The target is a DinB family protein from Bacteroidota.

Target sequence: MPYELSPDEYAPFYADYVKQVADLSPADELARQLATVPATFLRFSDEQALYRYEAGKWSLKEVLGHLTDSERIFAARALRMARGDKTPLPGFDQNTYIGPAHFDQRSLVDLMDEFRAVRMATLALLRSLGAEELQRRGTASGATVSVRALFVIMAGHVRHHLAIVQQRYLPGMQ

Starting nanobody, numbered sequentially rather than by an antibody scheme: QVQLQESGGGLVQPGGSLRLSCAASGTDVEKGVLGWYRQAPGKERELVASIVIRNYTFYAESVEGRFTISRDNVKNTLYLQMNSLKPEDTAMYYCRDFLSDSWGQGTQVTVSS

The two are predicted to dock like this:
Amino acid sequence: MPYELSPDEYAPFYADYVKQVADLSPADELARQLATVPATFLRFSDEQALYRYEAGKWSLKEVLGHLTDSERIFAARALRMARGDKTPLPGFDQNTYIGPAHFDQRSLVDLMDEFRAVRMATLALLRSLGAEELQRRGTASGATVSVRALFVIMAGHVRHHLAIVQQRYLPGMQ
Amino acid sequence: QVQLQESGGGLVQPGGSLRLSCAASGTDVEKGVLGWYRQAPGKERELVASIVIRNYTFYAESVEGRFTISRDNVKNTLYLQMNSLKPEDTAMYYCRDFLSDSWGQGTQVTVSS
């Protein structure tokens, strides 16, 4: 069952992520991505996954690592807000995470195993939440967001990057 | 058009085993993104297992170590080997092709003494 999000449940920056999953059940799409994410990345060898479609862009390994990093942050926000924690939560600069993470030095399967483990935890959290918890709101990156919007954003963020891989990476990789 | 047909369900005692089959046409099981779902009475459907290229697999925590997903590329068939079955495994089991969002008709598995 799709969530019927109001626009005041998420910052306008996330509108494209929300739009991508607007007609989907967030729980089903998050679970479905346990199949579609590996299907997108594991068609490549570790050497192929170092490909960047342009100088200064991320490798495929870095894209995958970014999906996992972002989900840990979004899930932590969802957890705190679901528990009624009103503390304003900071943003993060995703570009500054890539260098220290050294994703290119890890195998694609190892990166995928981390994504899977994190998504399993996300799904367990989602299953534990009732309607009251899902409608709770908090502040992150200076903007209001609802708990249920964070799960929608997690699903849409992954779809956004899978589309980029299809559109920008695959043509150069054959 | 993708068509999926499950078989192999039935009644089994706790501790028993079953192997489900999903015969596919219109999609290539070898290169596909396929999985098994189940729906117990009064529950939503849940993903049980999936398999993608390079035989990368996922299993729900409730079935890990007891169920094994596999495929036969020659027969274009997806399998779910279910061992050490428990009453809570009782459900209608569905095969899904994630790329076309196609479902089979389902096969009933009932685990009771």

All structures and changes in binding described here are computed predictions, and none has been confirmed by measurement.

## Trial 1: S50A

With S50A, the binder is predicted to bind the target far less tightly than the starting design, which serves as the reference. Ser50, in CDR2, only grazes target Ala35, yet the alanine variant cannot be placed on the target with confidence. So faint a contact does not explain so large a loss.

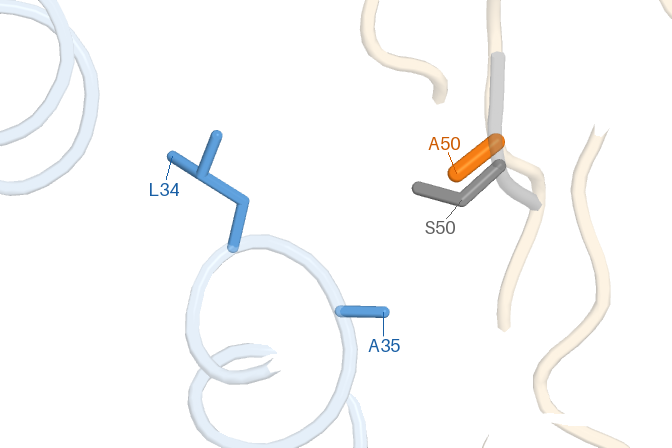
Close-up of S50A with target Leu34 and Ala35, showing the old side chain in gray, the new one in orange and target residues in blue. Each close-up shows one of several predicted models, with close polar atoms joined by dashes; only those that persist from model to model count as bonds in the text.

## Trial 2: T57L

When it comes to T57L, modelled binding gets much worse. Thr57, in CDR2, hydrogen-bonds through its backbone to target Arg116. Leucine could in principle keep that bond, but the variant has no reliable binding pose, so the threonine side chain may matter indirectly.

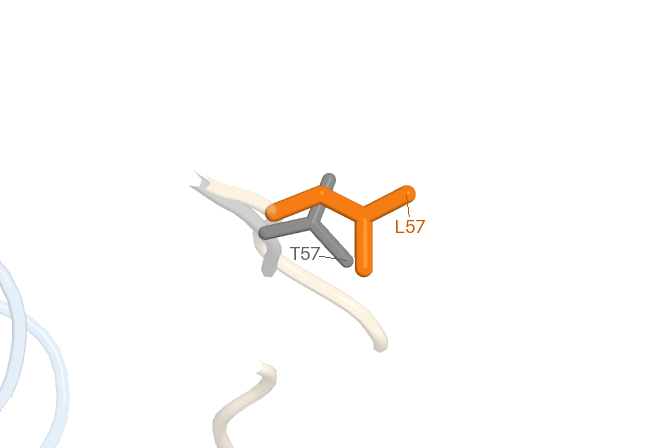
Close-up of T57L, with no target residue near enough to be drawn.

## Trial 3: T57Y

The computed verdict on T57Y is greatly reduced binding. Tyrosine retains a hydroxyl but carries it at the end of a large ring. No dependable pose emerges in which to look for the backbone bond to target Arg116, which suggests that a hydroxyl alone cannot stand in for threonine.

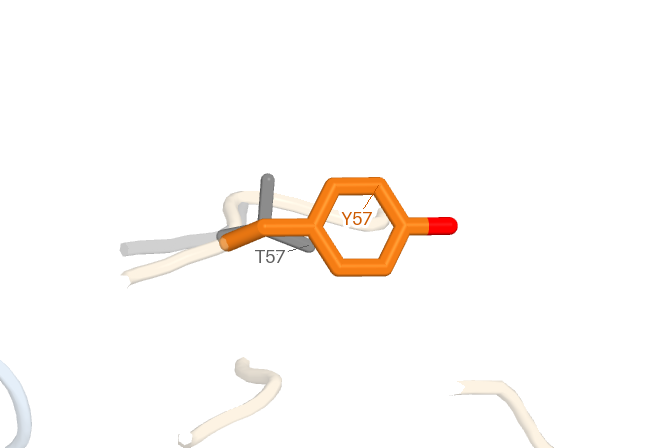
Close-up of T57Y, with no target residue within drawing range.

## Trial 4: V33L

When V33L is applied, binding is expected to weaken. Val33, in CDR1, rests against target Ala35 and Ala39. Leucine keeps the Ala39 contact but trades Ala35 for target Thr36. Small alanines allow a close approach to this helix, and the longer side chain probably fits the narrow gap less well.

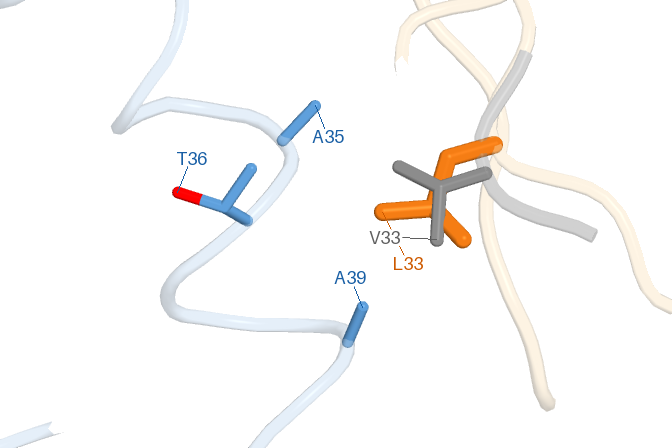
Close-up of V33L with target Ala35, Thr36 and Ala39.

## Trial 5: T57D

Predicted affinity with T57D is severely compromised. A negative charge might seem to suit target Arg116, but Thr57 engages that residue through its backbone, and the aspartate variant finds no convincing pose. Aliphatic, aromatic and acidic replacements all fare badly, perhaps because the small, beta-branched threonine holds the backbone in position.

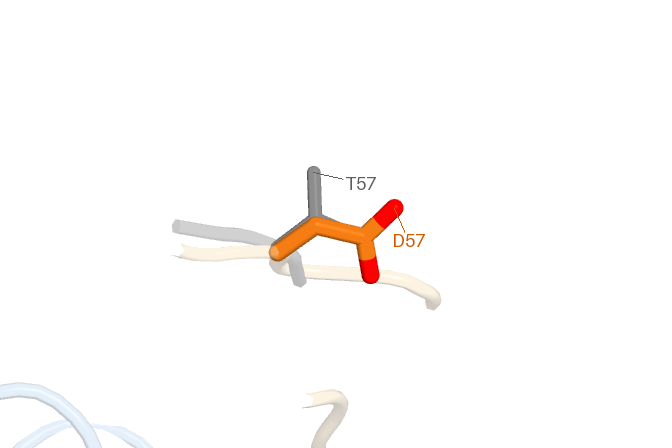
Close-up of T57D, with no target residue close enough to show.

## Trial 6: F98N

With F98N, the binder is predicted to hold the target much less tightly. Phe98, in CDR3, lies against target Arg32 and Ala35 and makes a backbone hydrogen bond to that arginine. The asparagine variant cannot be positioned reliably, plausibly because a small polar amide cannot cover the helix as the ring does.

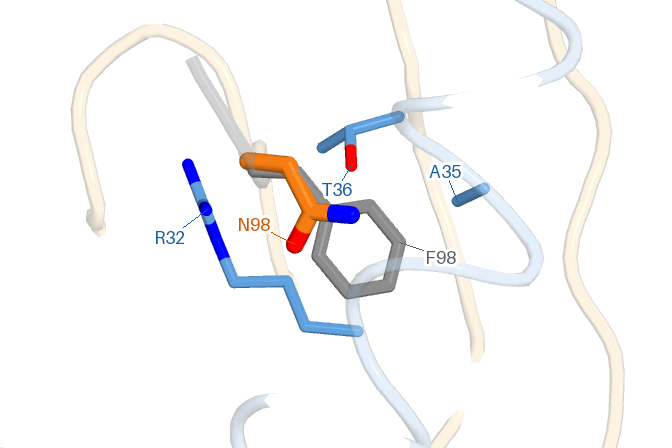
Close-up of F98N, overlaid on the earlier design's pose, with target Arg32, Ala35 and Thr36.

## Trial 7: S50Q

For S50Q, computed binding gets far worse. The light touch of Ser50 on target Ala35 gives way to a complex with no trustworthy arrangement. Since both a smaller and a larger residue do badly, this site may need serine's combination of compactness and a hydroxyl. The starting design remains the reference.

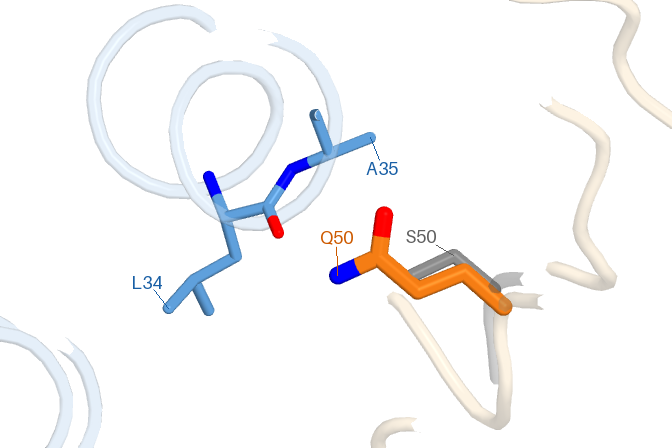
Close-up of S50Q with target Leu34 and Ala35.

## Trial 8: R96T

The predicted verdict on R96T is improved binding. Arg96, in CDR3, forms a salt bridge with target Asp28 but also sits near the positive target Arg32. Threonine makes no consistent target contact here, and framework Tyr37 loses its hydrogen bond to Asp28, while binder Asp101 gains a salt bridge with Arg32. Relieving the repulsion and pairing Arg32 with an acid seem to outweigh the lost bonds. R96T is carried forward in the new reference.

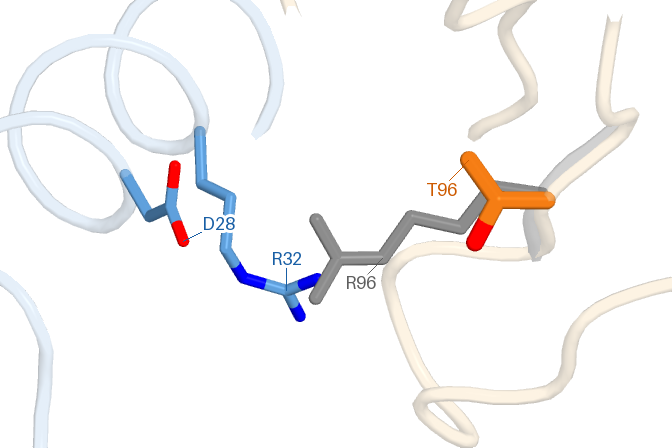
Close-up of R96T with target Asp28 and Arg32.

## Trial 9: Y59W

When Y59W is applied, the hold on the target is expected to weaken. Tyr59, in CDR2, just brushes target Met120, and tryptophan only skims target Arg116 and Met120. Meanwhile binder Val52 loses its packing against target Pro38. The larger ring apparently adds little and disturbs the fit elsewhere.

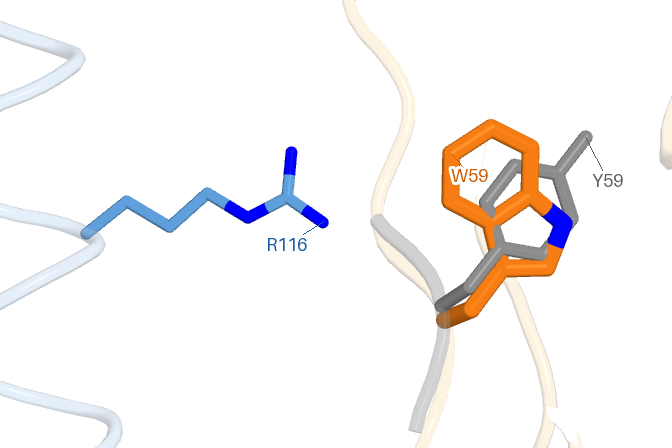
Close-up of Y59W with target Arg116.

## Trial 10: R54I

Modelled affinity with R54I is compromised. Arg54, in CDR2, leans on target Leu42 and hydrogen-bonds to its backbone. Isoleucine preserves the packing but loses the bond, suggesting that hydrophobic contact alone is insufficient where the target helix ends and backbone groups become available.

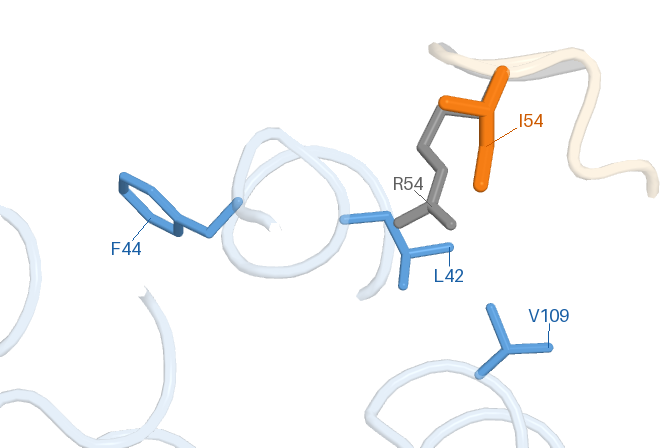
Close-up of R54I with target Leu42, Phe44 and Val109.

## Trial 11: V33A

With V33A, the binder is predicted to bind more tightly. Valine sits against target Ala35 and Ala39, whereas alanine scarcely reaches Ala39, so added contact does not explain the gain. Taken with the loss from leucine, the result suggests that less bulk here lets the surrounding interface settle better. V33A joins R96T in the reference.

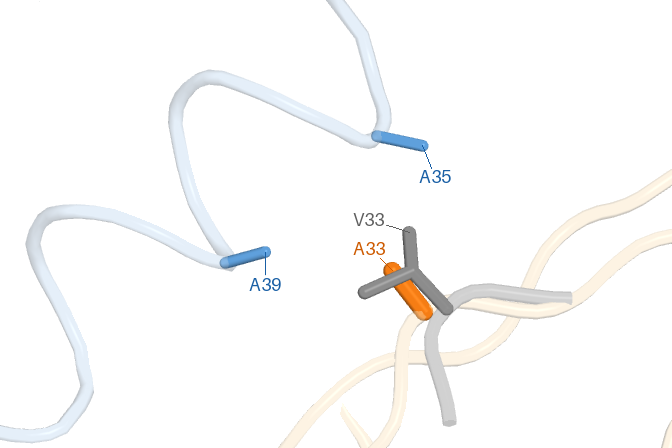
Close-up of V33A with target Ala35 and Ala39.

## Trial 12: D101Y

When it comes to D101Y, computed binding stays about where it is. In place of the salt bridge between Asp101, in CDR3, and target Arg32, tyrosine rests against that arginine and hydrogen-bonds to target Glu29 and Arg159. The two sets of interactions seem roughly equivalent, and the reference keeps Asp101.

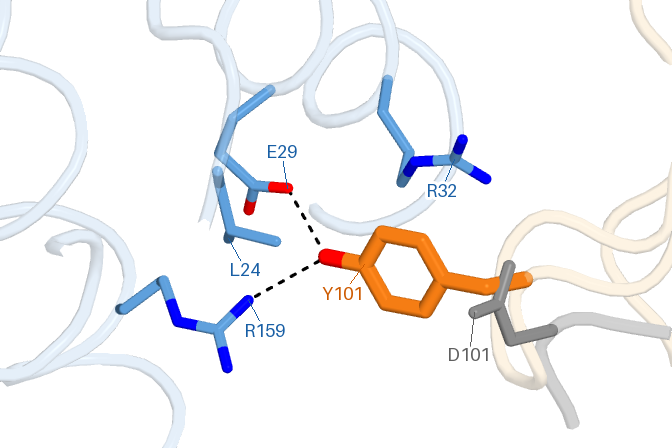
Close-up of D101Y with target Leu24, Glu29, Arg32 and Arg159.

## Trial 13: I53P

The modelled verdict on I53P is improved binding. Both residues at this CDR2 position lie against target Leu42 and Arg43, and the contact changes occur elsewhere. Binder Ala33 now settles on target Ala39, binder Tyr37 hydrogen-bonds to target Arg32, and framework Arg45 meets target Asp28.

In exchange, binder Val52 leaves target Ala35, and hydrogen bonds are lost from binder Arg54 to the target Leu42 backbone and from binder Tyr56 to target Arg116. Proline restricts the backbone and may favor a loop shape that seats the nanobody better. I53P is carried forward alongside V33A and R96T.

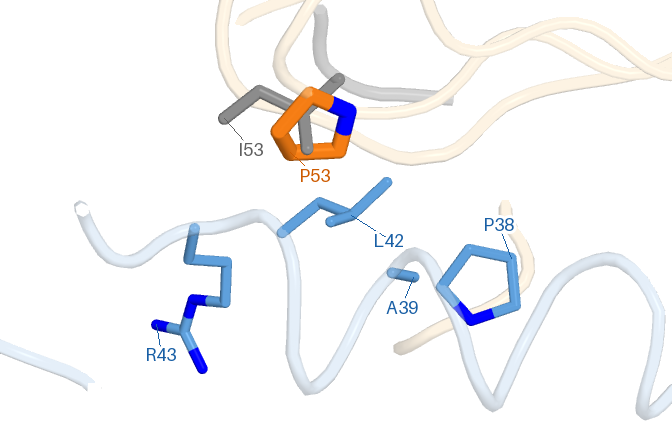
Close-up of I53P with target Pro38, Ala39, Leu42 and Arg43.

## Trial 14: V52A

When V52A is applied, binding is expected to weaken. Val52, in CDR2, covers target Pro38 and Ala39, while alanine reaches only Pro38. Binder Tyr37 loses its bond to target Arg32, binder Arg45 loses its packing and salt bridge with target Asp28, and binder Glu44 comes near that same acid. Valine's methyl groups probably fill space that helps keep the framework aligned.

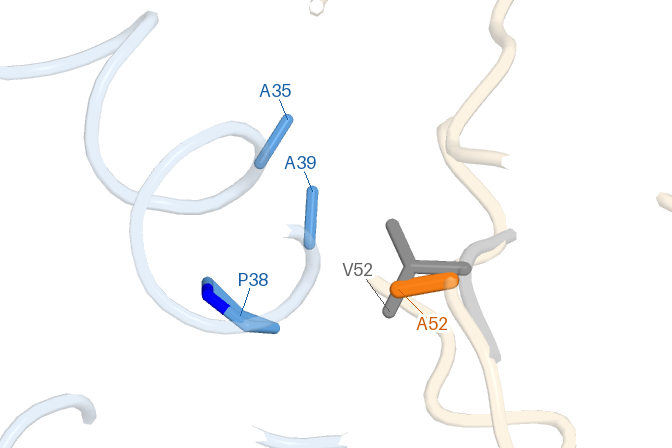
Close-up of V52A with target Ala35, Pro38 and Ala39.

## Trial 15: F98D

Predicted affinity with F98D falls sharply. In the reference, Phe98 spans target Arg32, Ala35 and Thr36. Aspartate engages only Arg32, through packing, a salt bridge and a backbone hydrogen bond. Among other shifts, binder Tyr37 loses its bond to Arg32, and binder Arg45 its packing against target Asp28. As with asparagine, the likely cost is the missing broad nonpolar surface, which even a complementary charge does not offset.

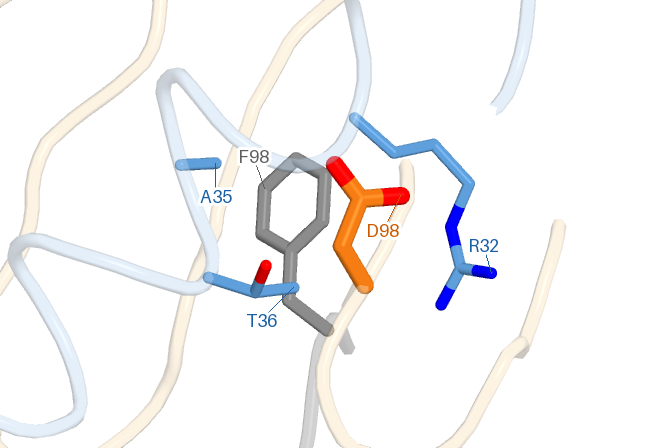
Close-up of F98D with target Arg32, Ala35 and Thr36.

## Trial 16: P53F

With P53F, the binder is predicted to bind about as tightly as the reference. Phenylalanine keeps proline's contacts with target Leu42 and Arg43 and also reaches target Ala39. The extra packing may make up for lost backbone rigidity. Pro53 stays in the reference.

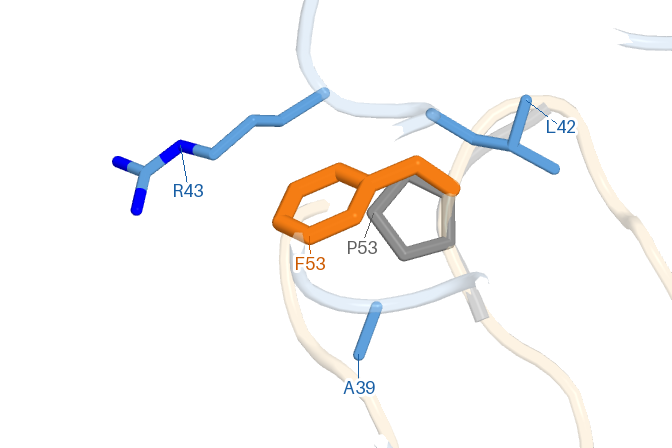
Close-up of P53F with target Ala39, Leu42 and Arg43.

## Trial 17: R54E

For R54E, modelled binding gets much worse. In this reference, Arg54 hydrogen-bonds to the backbone of target Phe44, forms a salt bridge with target Asp46 and lies against target Val109. Glutamate merely brushes target Leu42. Binder Tyr37 also loses its bond to target Arg32, and binder Arg45 its packing against target Asp28. Together with R54I, this suggests that the target loop prefers a long, positive hydrogen-bond donor.

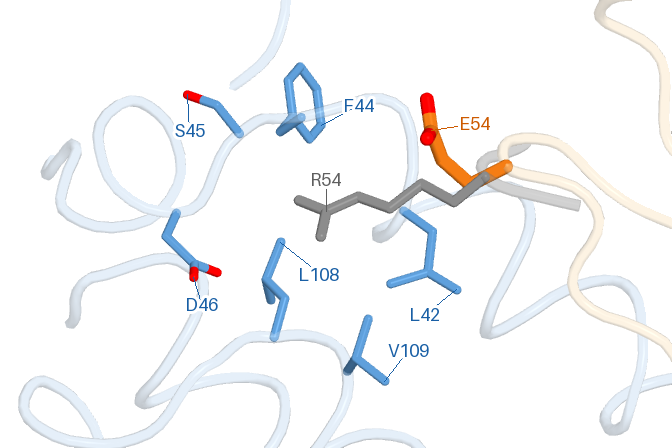
Close-up of R54E with target residues including Leu42, Phe44, Asp46 and Val109.

## The final design

The best design combines V33A, I53P and R96T. It is predicted to bind far better than the starting nanobody, and its interface is modelled with confidence.

Final sequence: QVQLQESGGGLVQPGGSLRLSCAASGTDVEKGALGWYRQAPGKERELVASIVPRNYTFYAESVEGRFTISRDNVKNTLYLQMNSLKPEDTAMYYCTDFLSDSWGQGTQVTVSS

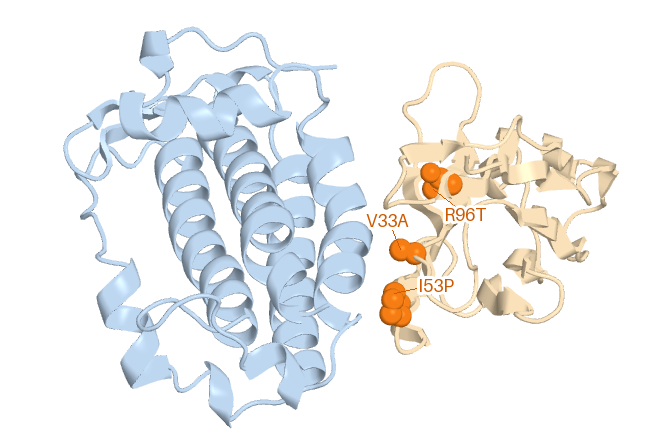
The whole final complex, with the target in pale blue, the binder in pale orange and side chains that differ from the start as orange spheres.

## What this target wants from a binder

The predictions favor a close, largely nonpolar fit along the target helix from Arg32 to Leu42. On the binder, that means an aromatic ring at 98, valine at 52, a small residue at 33, and proline or phenylalanine at 53. Binder Tyr56 and Phe58 extend the interface to the target helix bearing Arg116, and binder Leu99 meets target Ala39, although no mutation tests these positions.

Around this core, the predictions favor matched polar partners. Binder Arg54 suits the target loop at Phe44 and Asp46. Near target Arg32, threonine is preferred to arginine at binder position 96, and in the final model both Thr96 and Tyr37 hydrogen-bond to that target residue. Binder position 101 accepts aspartate or tyrosine, while framework Arg45 pairs with target Asp28.

The predictions argue against adding bulk at binder positions 33 or 59, trimming Val52, making position 98 small and polar, or giving up the positive donor at 54. They also favor keeping Ser50 and Thr57, where every mutation tried brings a large predicted loss despite how little those side chains touch the target.